Client: The target is the bacterial 16S rRNA methyltransferase RsmG, with this sequence: MTPQQFYEALKEFGIELTEEQKWQLHRYFELLVEWNEKMNLTGITEVNEVYLKHFYDSLLAFLMFKDINKCESLCDVGSGAGFPALPVKIVYPHLKMDLVDSLGKRVNFLNHVIAETKLQNIKAYHSRAEEYADKHRESFDIVTARAVAR

The starting binder is a 67-residue minibinder: MSKEEIKKSRKLLKRWAKKHPEEYKALKRYIKAALPLIKKGKNRVVLVKIPGDDGRPLYVMLEADEQ

The predicted pose of the binder on its target:
């Protein structure tokens, strides 16, 4: 899936990305590849595979969620390289987001992407999921979690 | 959020969990940590990412009162 095919696919769901959103996705891709050389964030670094397997596949459940525009907040637990949270934030910028990860290096990467792409109302937190939840009870409309392979 | 979509998602998660017991044990810890973060009331959503059979990620929807 090329970047252009990705934009056309979102258009089929009634989403027409702005030039800023297209730039944010591309900048995130560039940063992902750059930082992956040091951190092993992903095994997938080819642009067309990233747009399919990391961006489009992250968005697919949300594209089918009719009430997404009625939601205001999302917490992503175990964010890793930022999937699904960062693609979702770029496409649905109205969502306030907290990204939680227990590895400080991944949190630094996530906050660097947030800064470079100029995303607002989003931050990554270096915390265990249980500790974060205890301090932020009943605060989010959507929570995402992923299976940990290891 | 359709009740049918939630039931389908639960069946997919159960099938994946039987094939991947150690990964499911870790996922249950994340789900248990995620439940307190969710606002009380209707329209509560937990989305769980699991590996699909084709190597693409599969997102499974859960209600907040599920374990």
């Amino acid at each position: 899936m090329t970047p252009q095919q990705f934009y056309e696919a979102l258009k089929e769901f009634g989403i027409e990305l702005t030039e800023e959103q297209k730039w944010q996705l591309h900048r995130y891709f560039e940063l992902l590849v750059e930082w992956n050389e040091k951190m092993n964030l992903t095994g997938i670094t080819e642009v067309n595979e990233v747009y399919l397997k990391h961006f489009y596949d992250s968005l697919l459940a949300f594209l089918m969620f009719k009430d997404i525009n009625k939601c205001e907040s999302l917490c992503d637990v175990g964010s890793g390289a930022g999937f699904p949270a960062l693609p979702v934030k770029i496409v649905y910028p109205h969502l306030k987001m907290d990204l939680v990860d227990s590895l400080g290096k991944r949190v630094n990467f996530l906050n660097h992407v947030i800064a470079e792409t100029k995303l607002q109302n989003i931050k990554a937190y270096h915390s265990r999921a249980e500790e974060y939840a205890d301090k932020h009870r009943e605060s989010f409309d959507i929570v995402t979690a992923r299976a940990v392979a290891r | 959020m359709s009740k049918e979509e939630i039931k389908k998602s639960r069946k997919l998660l159960k099938r994946w969990a039987k094939k991947h017991p150690e990964e499911y044990k870790a996922l249950k810890r994340y789900i248990k940590a995620a439940l307190p973060l969710i606002k009380k009331g209707k329209n509560r959503v937990v989305l769980v990412k699991i590996p699909g059979d084709d190597g693409r990620p599969l997102y499974v929807m859960l209600e907040a009162d599920e374990q």

Where does it sit?

Consultant: Its first strand pairs with the target strand around Val143 and Ala145, while its second helix covers a largely nonpolar patch including target Cys75, Val77 and Tyr132. Acidic target residues Asp57, Glu138 and Asp141 flank the site. All structures and binding effects here are computed, and none has been tested experimentally.

Client: The first step changes binder Met1 to Gln and Tyr59 to Leu. Met1 grazes target Phe65; Tyr59 lies against target Asp57, Ser58 and Pro84.

Consultant: Predicted binding is essentially unchanged, so the start remains the running best. Gln1 makes no lasting contact. Leu59 trades target Asp57 for Ala61 and Phe62, perhaps an even exchange.

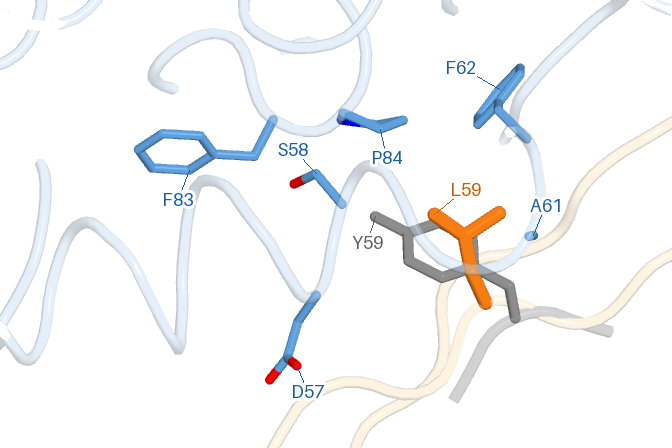
Tyr59 to Leu near target Asp57, Phe62 and Pro84, with the old side chain gray, the new orange and target residues blue. Throughout, dashed lines are the polar contacts of just the one model drawn; only those that persist from model to model count as bonds in the text.

Client: What about Ile38 to Met with Val46 to Ala? Loop residue Ile38 rests on target Val143, which strand residue Val46 only brushes.

Consultant: Computed binding holds about level, and neither replacement is kept. Both positions stay nonpolar and meet Val143 much as before.

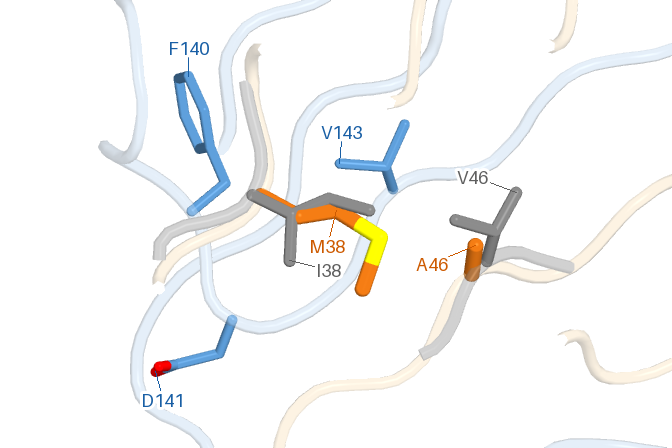
Ile38 to Met and Val46 to Ala beside target Phe140 and Val143.

Client: And Glu23 to Met with Ile38 to Glu? Glu23, in the second helix, skims target Val148; Ile38 leans on Val143.

Consultant: Predicted affinity falls, and no reliable binding position emerges. A charge beside nonpolar Val143 may be costly, though Met23 could contribute.

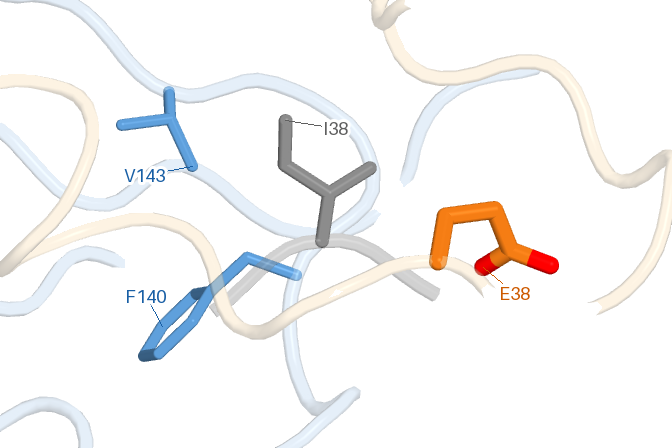
Ile38 to Glu, overlaid on the earlier pose, near target Phe140 and Val143.

Client: Suppose Ile38 to Ala comes alone, shortening the side chain against target Val143.

Consultant: Predicted binding is improved, making this the running best. Ala38 lightly touches target Glu138, Ser139, Phe140 and Val143. A small side chain probably lets the loop settle more comfortably.

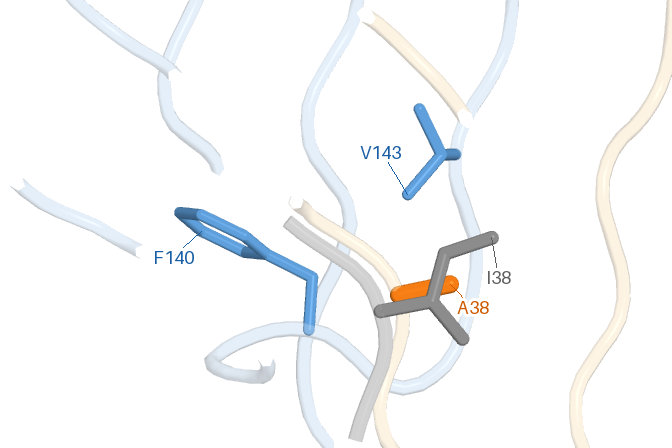
Ile38 to Ala beside target Phe140 and Val143.

Client: Next, Ala33 to Asn and Ala34 to Val, in the second helix. Ala33 sits on target Ala129; Ala34 grazes target Val143 and Ala145.

Consultant: Computed binding goes down. Val34 reaches target Val77, but Asn33 gives up Ala129 and only skims target Glu130 and Ala133. This helix face may have little spare room.

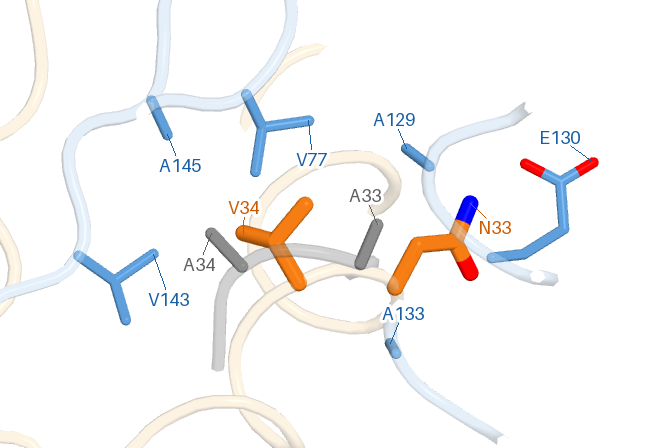
Ala33 to Asn and Ala34 to Val among target Val77, Ala129 and Val143.

Client: How about Ala38 to His with Ile50 to Tyr? Ala38 has its light contacts around target Phe140, and strand residue Ile50 brushes target Ala147.

Consultant: The pair is predicted to destabilize the complex severely, leaving its arrangement uncertain. Either ring might crowd the interface.

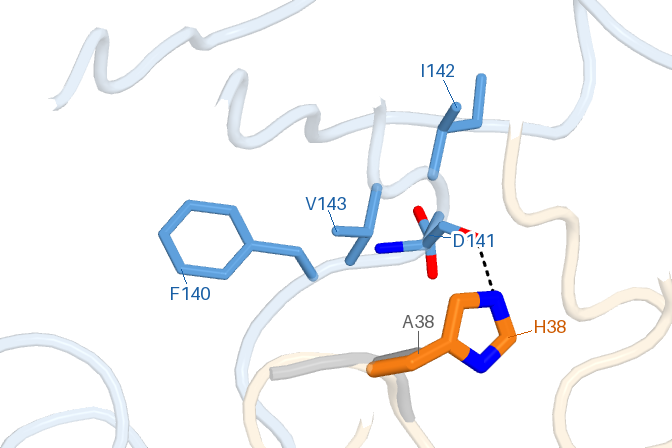
Ala38 to His near target Phe140, Asp141 and Val143.

Client: Then Glu23 to Arg and Arg29 to Asn? Glu23 skims target Val148, while Arg29, on the same helix, now has no persistent contact.

Consultant: Predicted binding is reduced. Neither new residue engages the target steadily, so the contacts leave this unexplained.

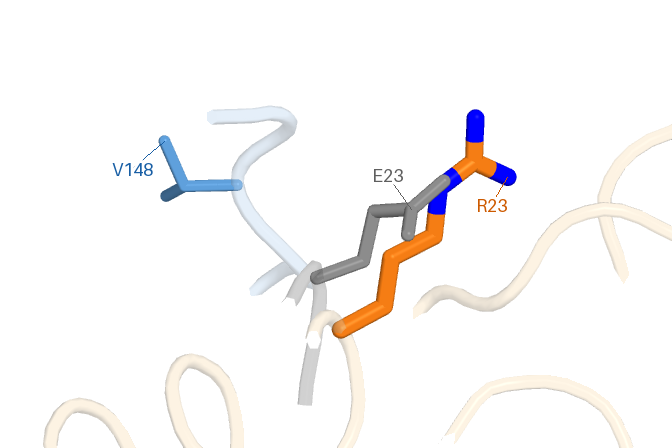
Glu23 to Arg near target Val148.

Client: Consider Leu37 to Asp with Leu47 to Ile. Leu37 nestles among target Cys75, Tyr132, Ala133, His136, Phe140 and Val143. Leu47 contacts target Phe62 and Thr144 and pairs its backbone with Val143 and Ala145.

Consultant: Predicted affinity falls steeply, with no dependable pose. Burying a carboxylate in that greasy pocket is the likely cause, although Ile47 is not tested separately.

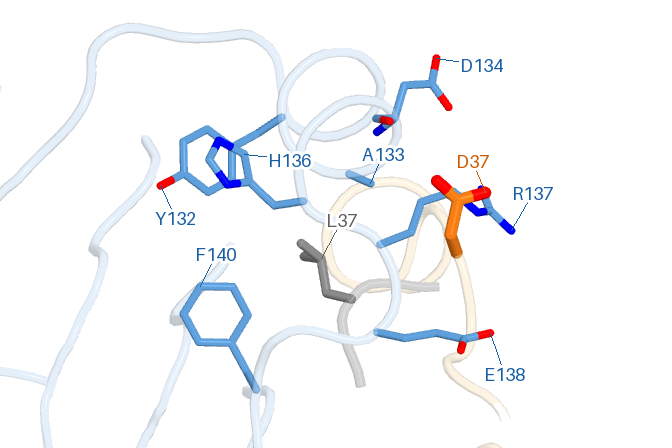
Leu37 to Asp, overlaid on the earlier pose, near target Tyr132, Ala133 and Phe140.

Client: What of Tyr30 to Phe and Tyr59 to Arg? Helix residue Tyr30 covers target Val77, Ala129 and Val148; Tyr59 meets target Ser58, Ala61 and Pro84.

Consultant: Computed binding goes down, and the binder's placement becomes doubtful. Losing a polar tip at 30 or adding charge at 59 could be responsible.

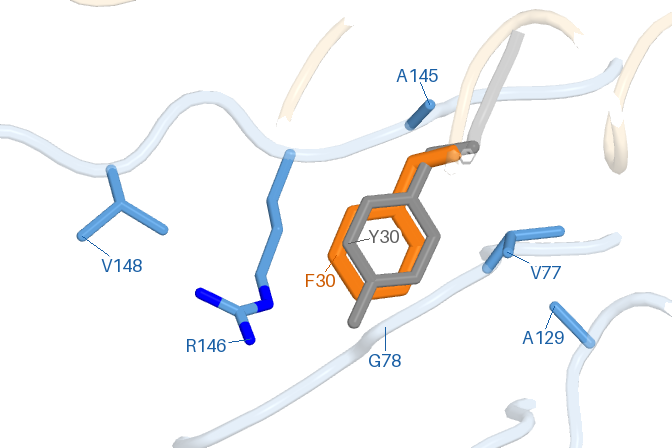
Tyr30 to Phe near target Val77, Ala129 and Arg146.

Client: And Lys39 to Phe with Tyr59 to Phe? Loop residue Lys39 lies along target Ser139 and Phe140 and forms a salt bridge with Asp141. Tyr59 is as just described.

Consultant: Predicted binding is reduced. Phe59 keeps the same neighbors, and Phe39 retains a backbone hydrogen bond to Phe140, but the salt bridge disappears, plausibly explaining the drop.

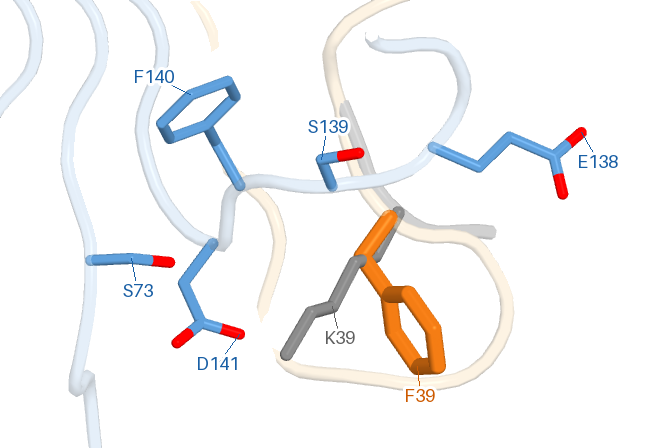
Lys39 to Phe beside target Glu138, Phe140 and Asp141.

Client: Now Ala38 to Leu and Lys39 to Met, altering the light touch on target Val143 and the residue paired with target Asp141.

Consultant: Predicted affinity falls, and the docking is uncertain. Methionine cannot form the salt bridge, and leucine may undo the benefit of a small residue at 38.

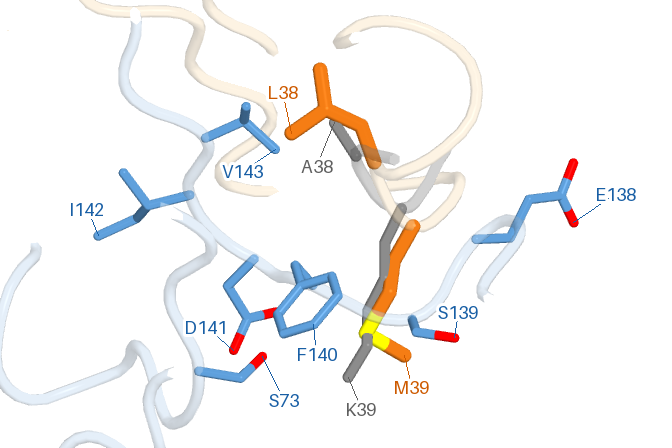
Ala38 to Leu and Lys39 to Met near target Asp141 and Val143.

Client: What happens with Pro36 to Arg and Leu37 to Pro? Their backbones hydrogen-bond to the target, Pro36 with Glu138 and pocket-filling Leu37 with Ser139 and Phe140.

Consultant: Computed binding goes down sharply, without a trustworthy pose. Proline at 37 would probably fill the pocket poorly and distort the helix end. Arg36's share is unknown.

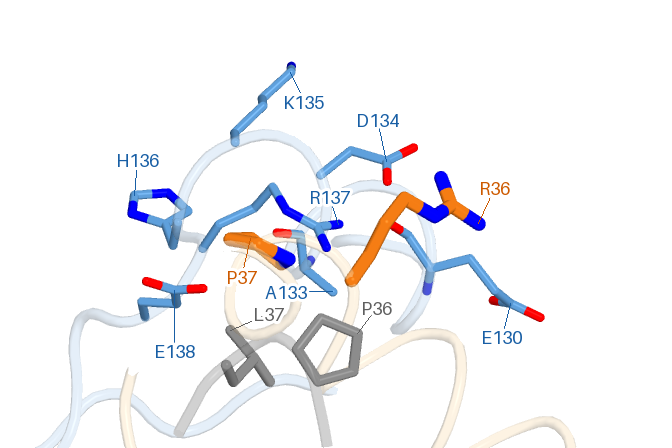
Pro36 to Arg and Leu37 to Pro, overlaid on the earlier pose, near target Ala133, His136 and Glu138.

Client: Take Lys39 to Arg alone, at the salt bridge to target Asp141.

Consultant: Predicted binding is about the same, so lysine stays. Arg39 preserves the bridge and the backbone bond to target Phe140, suggesting that either positive side chain serves.

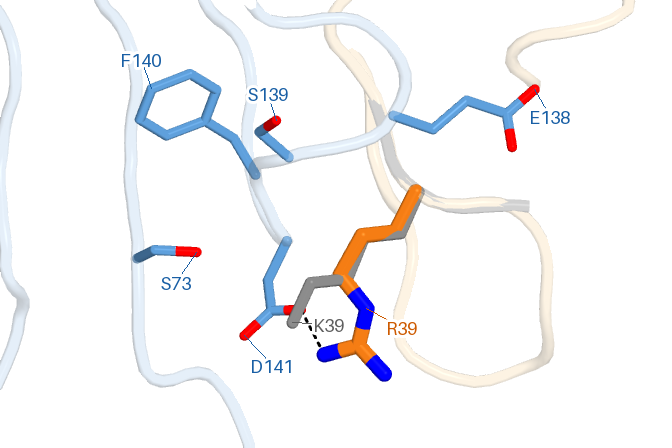
Lys39 to Arg beside target Phe140 and Asp141.

Client: How about Leu37 to Ile with Arg44 to Lys? Leu37 occupies the pocket by target Tyr132; loop residue Arg44 only grazes target Asp141.

Consultant: Predicted affinity rises, and both enter the running best. Ile37 keeps the pocket contacts except target His136 and adds a backbone hydrogen bond to Glu138. Lys44 forms a salt bridge with Asp141. Either could account for the gain.

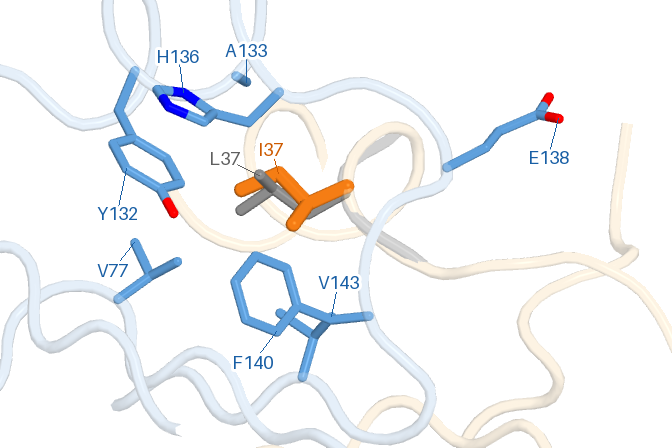
Leu37 to Ile among target Tyr132, Ala133, Phe140 and Val143.

Client: Next, Tyr30 to Lys and Lys49 to Ile. Tyr30 rests on target Val77 and Ala129. Strand residue Lys49 lies against target Arg146, its backbone bonded to Ala145 and Ala147.

Consultant: These are predicted to stabilize the complex greatly, and both join the running best. Lys30 still touches Val77 and hydrogen-bonds to the backbone of Arg146. Ile49 keeps the strand pairing, adds target Pro84 and Thr144, and removes a positive charge beside Arg146. Both changes plausibly help, but their shares cannot be separated.

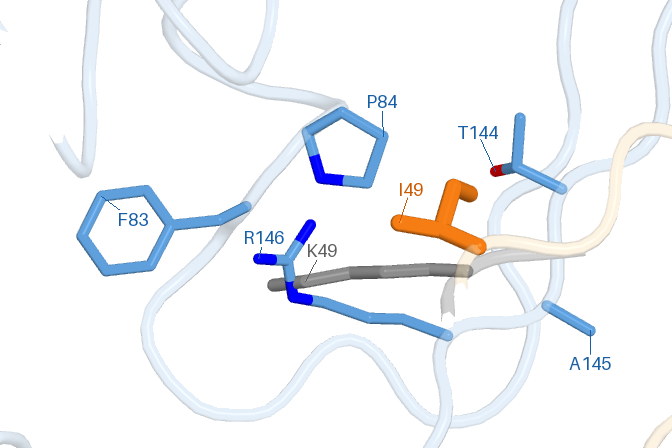
Lys49 to Ile near target Pro84, Thr144 and Arg146.

Client: And Ile37 to Glu with Ala38 to Tyr? Ile37 fills the pocket, and Ala38 sits lightly by target Val143.

Consultant: Predicted binding is greatly reduced. The binder shifts, neither new residue holds a contact, and backbone bonds to target Glu138 and Phe140 are lost. Charge at 37 and bulk at 38 may both dislodge this segment.

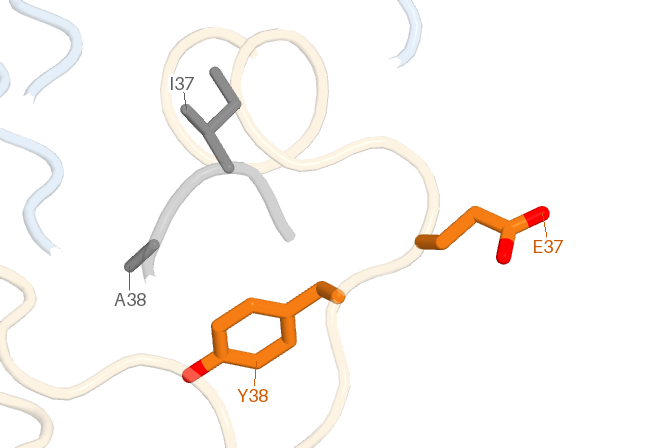
Ile37 to Glu and Ala38 to Tyr, with the old binder overlaid on the new pose and no target residues drawn.

Client: What about Leu27 to Lys and Arg56 to His? Helix residue Leu27 contacts target Ala147; Arg56, in the second strand, forms a salt bridge with target Asp57.

Consultant: Computed binding goes down a long way. Lys27 still meets Ala147, while His56 offers Asp57 a hydrogen bond instead of the bridge. Lost charge pairing, a lysine on a nonpolar spot, or both may be responsible.

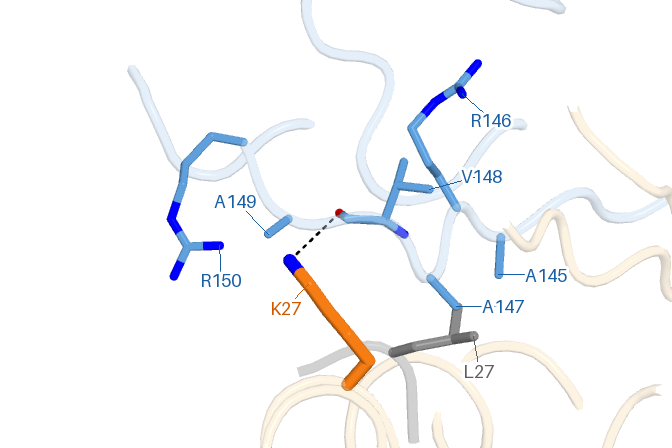
Leu27 to Lys near target Arg146, Ala147 and Val148.

Client: And Tyr59 to Gly? Tyr59 now hydrogen-bonds to the backbone of target Asp57 and leans on Ala61.

Consultant: Predicted affinity falls, and tyrosine stays. Gly59 makes no lasting contact, and its flexibility may also loosen the strand.

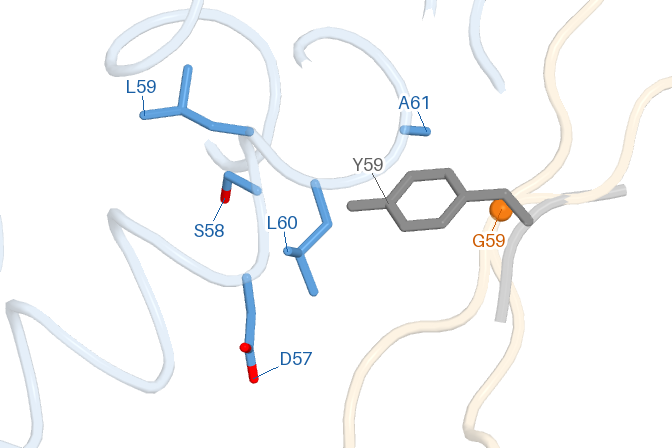
Tyr59 to Gly near target Asp57, Ser58 and Ala61.

Client: Which design comes out best overall?

Consultant: The one carrying Tyr30 to Lys, Leu37 to Ile, Ile38 to Ala, Arg44 to Lys and Lys49 to Ile. Its predicted binding is greatly improved over the start, with a confidently modeled interface. Its sequence is: MSKEEIKKSRKLLKRWAKKHPEEYKALKRKIKAALPIAKKGKNKVVLVIIPGDDGRPLYVMLEADEQ

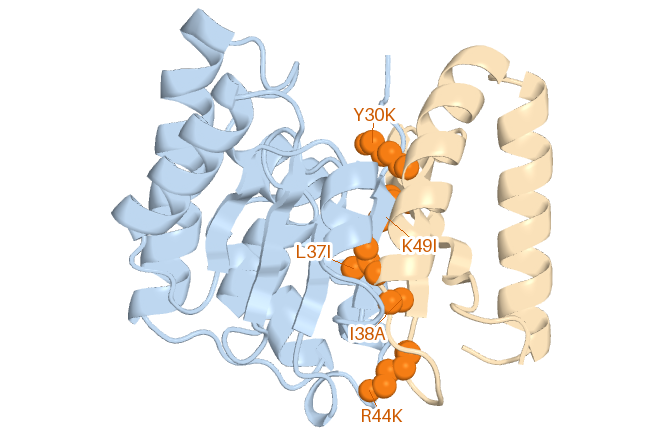
The final complex, with the target pale blue, the binder pale orange and side chains differing from the start as orange spheres.

Client: So what does this target want from a binder?

Consultant: The predictions favor backbone pairing through binder residues 45, 47 and 49 along target Asp141 to Ala147, with nonpolar side chains there. They favor isoleucine or leucine at 37, in the pocket by target Tyr132 and Phe140, followed by a small alanine at 38.

Around that core, they favor positive side chains facing the target's acids: binder 39 and 44 at Asp141, 40 at Glu138, and 56 at Asp57. Lys30, reaching the backbone of target Arg146, is favored together with Ile49, and position 59 seems to need a substantial side chain such as tyrosine.

They argue against acids or proline at 37, rings or charge at 38, uncharged residues at 39, and glycine at 59. Lysine at 27 or 49 and histidine at 56 are also suspect. Most of these warnings come from paired replacements, so the individual causes remain inferences.